Biochemist: How does a small protein grip helices where exposed hydrocarbon lies among lysines, an arginine and polar amides? Covering the greasy parts risks taking water from the charged ones. Our target is an EexN family lipoprotein from Enterobacteriaceae.

Target sequence: MKSLKYILMGITVLTAAACNAEPEVKTAEWYMQHHDEVLAKYKECKAAQDNSYGGTGYSDDCKNVLKASNQIKDPDFIKALNKVRLEYAKEILNK

Starting minibinder: QKEKDKEEALKIVEWLFEKLSKIDFKPEDTKKIVEELKKKFPPDSKFMKLLMKVDLSDLDANELMNKVEDLVPELKQ

Structure prediction before any mutation:
């Protein structure tokens, strides 16, 4: 089902009856292939996790973002993510 | 007091970022970085005490930075 998002886009066009935007939940496998999306969402998802009760009460989309962030092995991604982590740490400590 | 702890934590995190951003980092390199860290920063700093409670061996660069990041909020207490 890793190609479900691609199929879903096609299905959405065919159904035409869908009045609302597509669901915002993407799989961890999708995020593994969309590194820029992980980087863009990391801080908001990490903050949602850190502010959630018990560390689990945040969206499934964010859970998939954070899961992918831990699994991507690309050195350029890891370097970019660590820069985002540093920015987040500065924001936490400067509040 | 609290501001000193935060400033010191940022220095440690920035130092680690610089070390972890270089080159094709491997888990065996982590042991070297942890040993350098222990020598560079005082063992009595609040953040160093938190960091030394965590097993940092055999982590890659991403895992190490992730562990470090998870400890930052504990300084707000």
């Amino acid at each position: 089902m890793k190609s479900l998002k691609y199929i879903l886009m096609g299905i959405t066009v065919l159904t035409a009856a869908a009045c609302n935007a597509e669901p915002e939940v993407k799989t961890a496998e999708w995020y593994m292939q969309h590194h820029d999306e992980v980087l863009a969402k990391y801080k908001e998802c990490k903050a949602a996790q850190d502010n959630s009760y018990g560390g689990t009460g945040y969206s499934d989309d964010c859970k998939n973002v954070l899961k992918a962030s831990n699994q991507i092995k690309d050195p350029d991604f890891i370097k970019a993510l660590n820069k985002v982590r540093l920015e987040y740490a500065k924001e936490i400590l400067n509040k | 007091q609290k501001e000193k702890d935060k400033e010191e934590a940022l220095k440690i995190v920035e130092w680690l970022f610089e070390k972890l951003s270089k080159i094709d980092f491997k888990p065996e390199d982590t042991k070297k970085i942890v040993e350098e860290l222990k020598k560079k920063f005082p063992p009595d700093s609040k953040f160093m005490k938190l960091l030394m409670k965590v097993d940092l061996s055999d982590l890659d660069a991403n895992e190490l930075m992730n562990k470090v990041e998870d400890l930052v909020p504990e300084l707000k207490q």

Structural biologist: The binder mainly uses helices 1 and 4. All structures and binding effects here are computed, not measured. Each variant is compared with the baseline, the best design so far.

Biochemist: What does E14D do in binder helix 1, where the glutamate lies against target L86 and forms a salt bridge with K90?

Structural biologist: Predicted affinity decreases. Aspartate keeps the bridge but leaves L86. Its shorter reach may contribute, though neighboring contacts shift too. We keep E14.

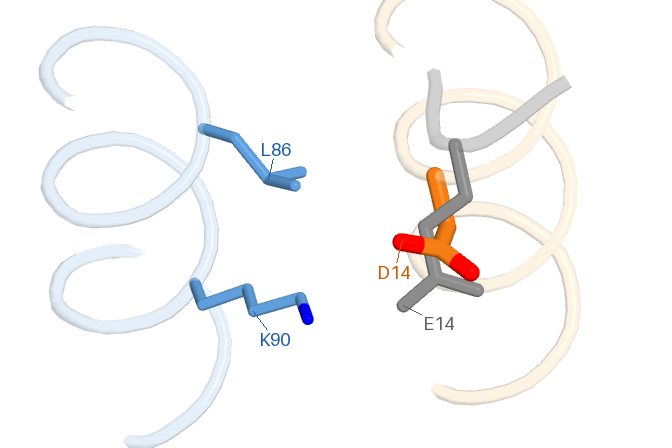
E14D beside target L86 and K90, with the old side chain gray, the new one orange and target residues blue. Throughout, dashed lines are the polar contacts of just the one model drawn; only those that persist from model to model count as bonds in the text.

Biochemist: And L10V, in the same helix? The leucine touches target K90 and L93.

Structural biologist: The prediction hardly moves, so L10 stays. Valine reaches only K90, and two binder salt bridges disappear elsewhere, suggesting some slack in these contacts.

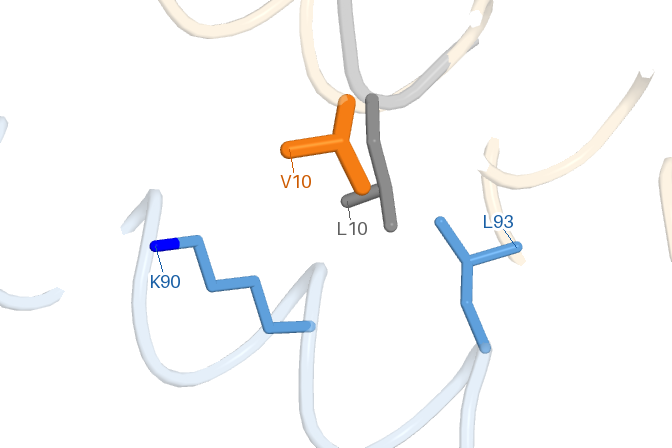
L10V with target K90 and L93.

Biochemist: Take F17R, M65L, E69D and V72L together. F17 meets target N82 and K83. In helix 4, M65 meets N82 and R85, E69 bonds to Y42 and R85 and touches Y88, and V72 covers A89, I92 and L93.

Structural biologist: This variant underperforms in silico and is dropped. Both leucines retain the old partners, aspartate loses Y88, and arginine adds L86 and a hydrogen bond to N82's backbone. Its charge near target K83 could be costly, but no swap is isolated.

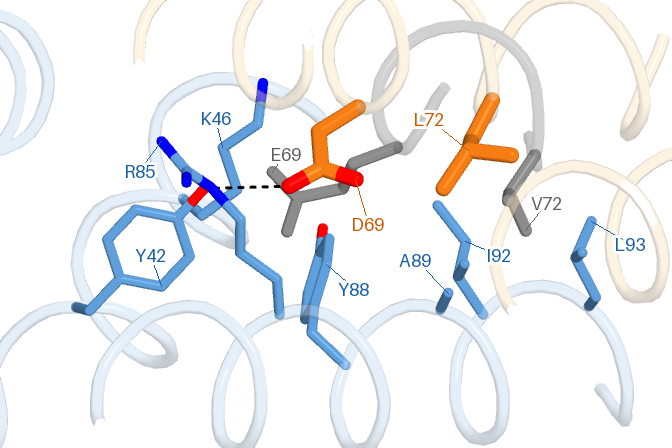
E69D and V72L with target Y42, K46, R85, Y88, A89, I92 and L93.

Biochemist: What about E14Q, neutralizing the glutamate that contacts target L86 and K90?

Structural biologist: Predicted affinity is essentially unchanged, and the baseline stands. Glutamine holds L86 without the salt bridge, so that ion pair appears dispensable.

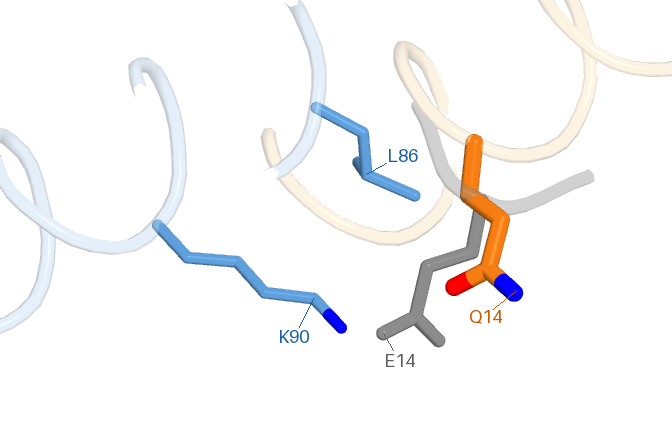
E14Q with target L86 and K90.

Biochemist: M65I branches the side chain lying on target N82 and R85. Does that matter?

Structural biologist: The modelled interface is about as good, so methionine remains. Isoleucine keeps only R85, while binder S21 gains a hydrogen bond to N82, perhaps compensating.

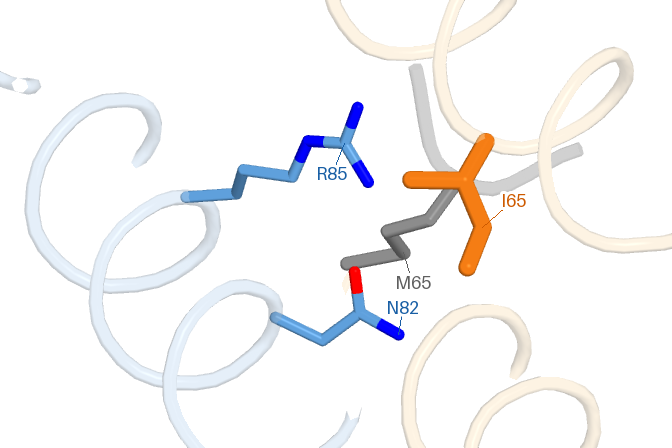
M65I with target N82 and R85.

Biochemist: How does F17H fare, replacing the ring against target N82 and K83?

Structural biologist: It is a better predicted binder and becomes the baseline. Histidine touches N82 and L86. A smaller, more polar ring plausibly suits this border between an amide and a leucine.

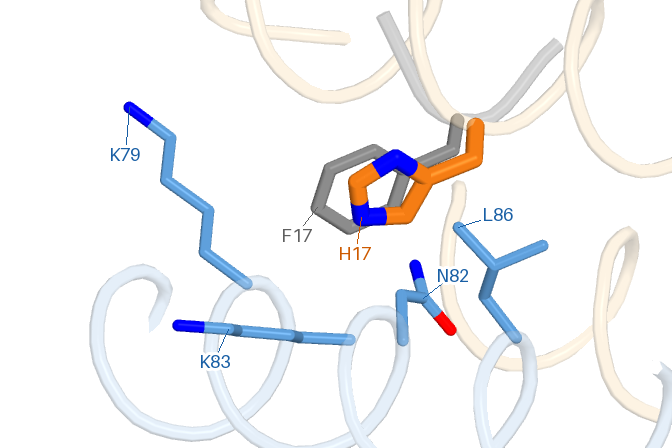
F17H with target K79, N82, K83 and L86.

Biochemist: And E69V? This glutamate hydrogen-bonds to target Y42, pairs with R85, and also rests against K46 and Y88.

Structural biologist: The modelled interface improves, and we carry valine forward. It only grazes R85 and Y88, but binder M65 now contacts R85 and L86. Perhaps the glutamate's bonds did not repay the cost of shedding its water.

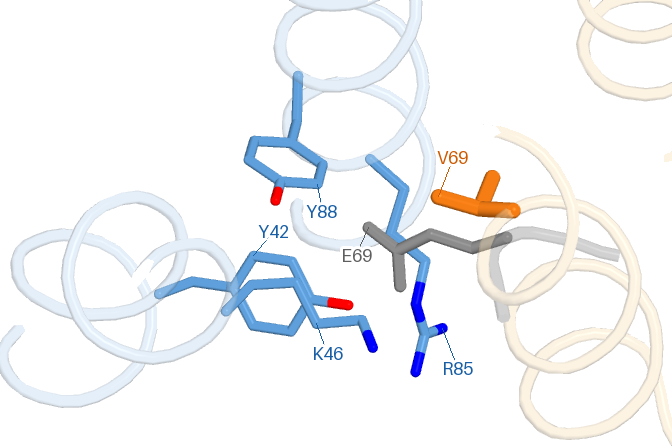
E69V with target Y42, K46, R85 and Y88.

Biochemist: Consider E14I with L20K in helix 1. E14 currently leans on target K90 and pairs with it, while L20 skims N82.

Structural biologist: The pair is computed to be unfavorable and is discarded. Isoleucine just brushes L86, and lysine settles against N82. Binder M65 loses R85 and L86, and N66 loses its hydrogen bond to R85. Either swap could be responsible.

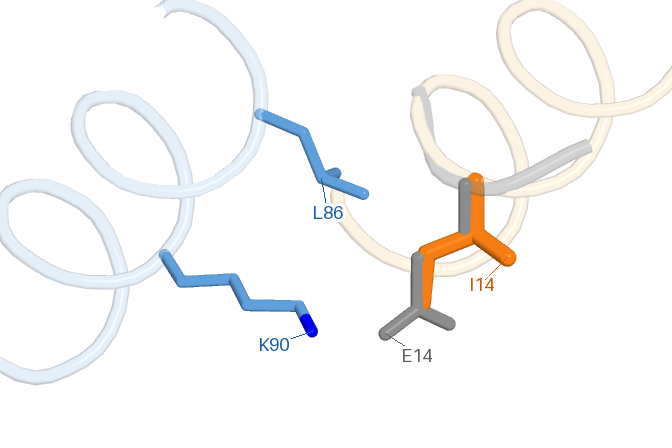
E14I with target L86 and K90.

Biochemist: What of N66S and P73V in helix 4? N66 hydrogen-bonds to target R85, and P73 sits against D50.

Structural biologist: Predicted affinity increases, so both join the baseline. Serine has little contact with N70 or R85, the new valine stays on D50, and binder V69 gains Y88. Removing proline may steady the helix, though the two effects cannot be separated.

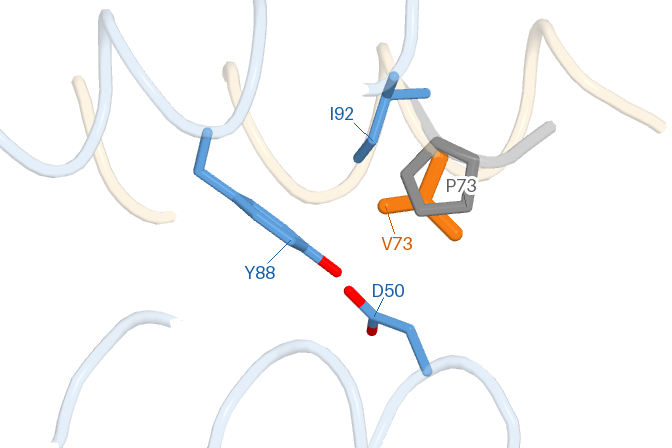
P73V with target D50, Y88 and I92.

Biochemist: Now combine V13T, E14K, P27K and K76A. V13 grazes target L86 and A89, E14 pairs with K90, and P27 in helix 2 has no lasting partner. K76 touches I92 and bonds to K95's backbone.

Structural biologist: The combination outperforms in silico, and all four are kept. None of the new side chains makes much contact, but the binder's loop residue F25 now covers target P75, I78 and K79. That added packing may explain the gain, although no single swap can take credit.

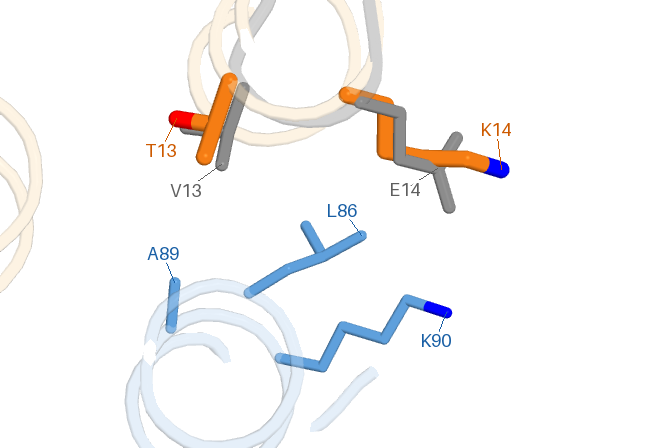
E14K and V13T with target L86, A89 and K90.

Biochemist: What happens with L10F, given that the leucine now touches target L93 and K95?

Structural biologist: Predicted binding stays level, and we retain leucine. The ring spans L86, K90 and L93, so wider coverage apparently buys nothing here.

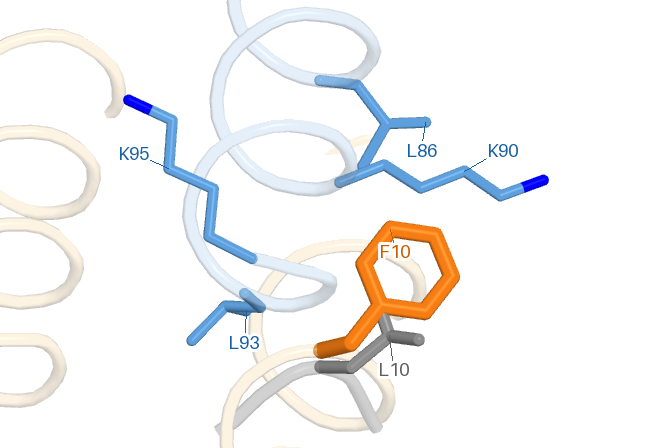
L10F with target L86, K90, L93 and K95.

Biochemist: And F25M, in the loop over target P75, I78 and K79?

Structural biologist: The swap is computed to be neutral and is not adopted. Methionine keeps the same partners, suggesting this patch accepts hydrophobic bulk with or without a ring.

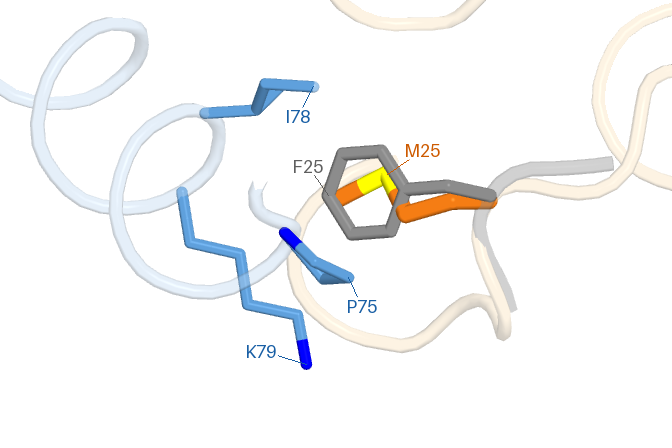
F25M with target P75, I78 and K79.

Biochemist: Take E7Q with A61V. E7 in helix 1 forms a salt bridge with target K95, and the backbone of A61 in helix 4 hydrogen-bonds to N82.

Structural biologist: There is little predicted difference, so the baseline holds. Glutamine merely skims N94, while valine rests on I78. Both effects may be small, or they may cancel.

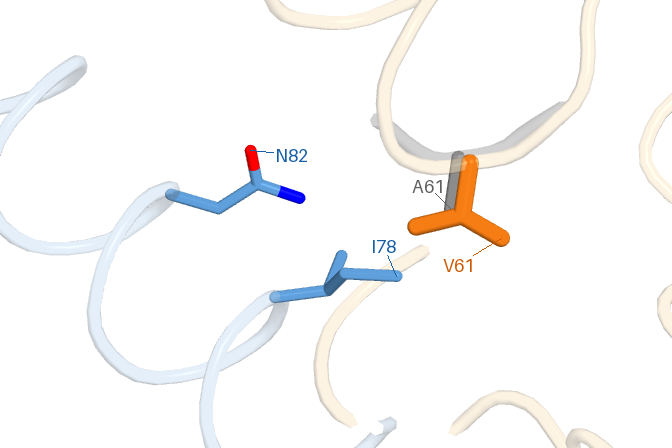
A61V with target I78 and N82.

Biochemist: E3 in helix 1 also pairs with target K95. What does E3Y do?

Structural biologist: The variant performs comparably in silico, and E3 stays. Tyrosine finds no stable partner, so this bridge probably contributes little.

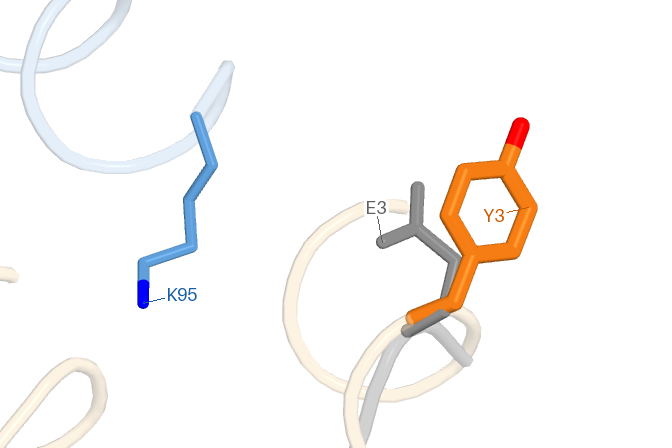
E3Y with target K95.

Biochemist: How about A9N, L10Y, F25M and N62Q? A9 and L10 touch target L93, L10 also meets K95, and F25 covers P75, I78 and K79. N62 in helix 4 touches I78 and hydrogen-bonds to R85 and the backbone of S69.

Structural biologist: The modelled interface deteriorates sharply, and none is kept. N9 and Y10 still touch L93, but M25 disengages and Q62 retains only I78. Since F25M alone is tolerated, the lost hydrogen bonds at position 62 are a reasonable suspect, though the swaps are confounded.

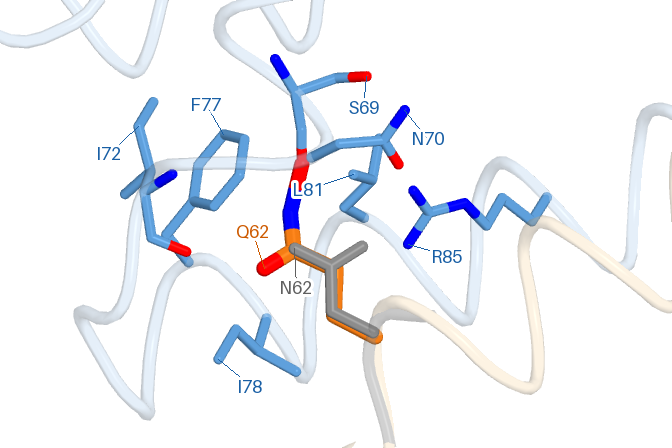
N62Q with target S69, N70, I72, F77, I78, L81 and R85.

Biochemist: And N62W with V73D? N62 links target S69, I78 and R85, while V73 rests on D50.

Structural biologist: This is a far poorer predicted binder, so the baseline remains. Tryptophan keeps the S69 backbone bond and spreads over N70, I78 and L81, but loses R85. Binder A61 also loses its bond to N82, and the new aspartate faces the like charge of D50. Broken hydrogen bonds, repulsion or both could account for it.

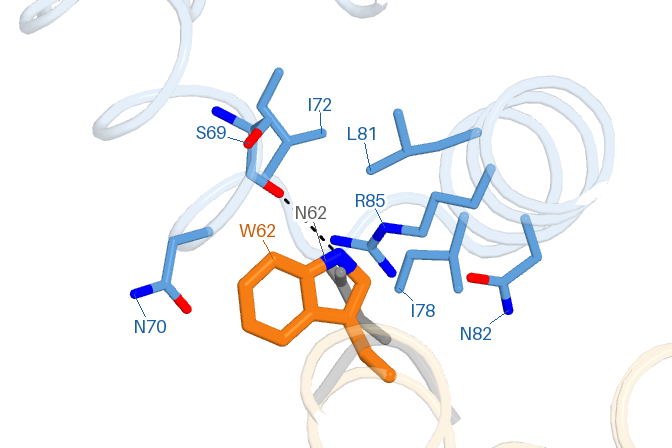
N62W with target S69, N70, I72, I78, L81, N82 and R85.

Biochemist: Which design comes out best overall?

Structural biologist: The one carrying V13T, E14K, F17H, P27K, N66S, E69V, P73V and K76A. It is a far better predicted binder than the start, with a confidently modelled interface.

Final sequence: QKEKDKEEALKITKWLHEKLSKIDFKKEDTKKIVEELKKKFPPDSKFMKLLMKVDLSDLDANELMSKVVDLVVELAQ

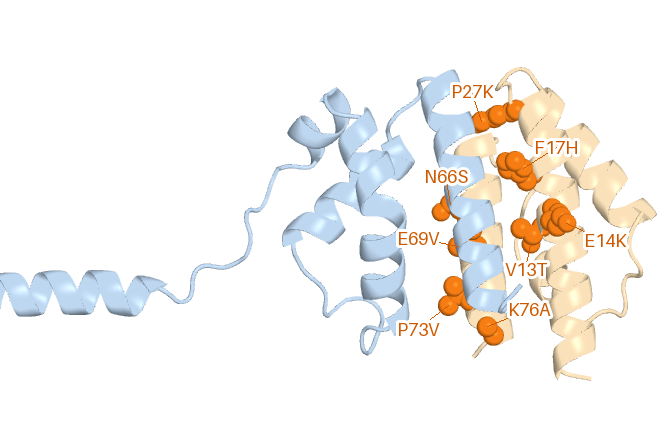
The final complex, with the target pale blue, the binder pale orange and side chains that differ from the start as orange spheres.

Biochemist: So what does this target want from a binder?

Structural biologist: The predictions favor nonpolar coverage around a compact polar anchor. Binder A9, L10 and V72 cover target L93, with V72 also reaching A89 and I92. Phenylalanine or methionine at 25 suits the P75, I78 and K79 patch, and methionine or isoleucine at 65 suits R85's hydrocarbon stem. Histidine is preferred to phenylalanine at 17, and valine to glutamate at 69.

The likely anchor is binder N62, hydrogen-bonded to target S69 and R85, whereas the salt bridges from positions 3 and 14 appear optional. The predictions argue against aspartate at 14. They also argue against enlarging N62 or placing another acid beside target D50, though those warnings rest on combined swaps.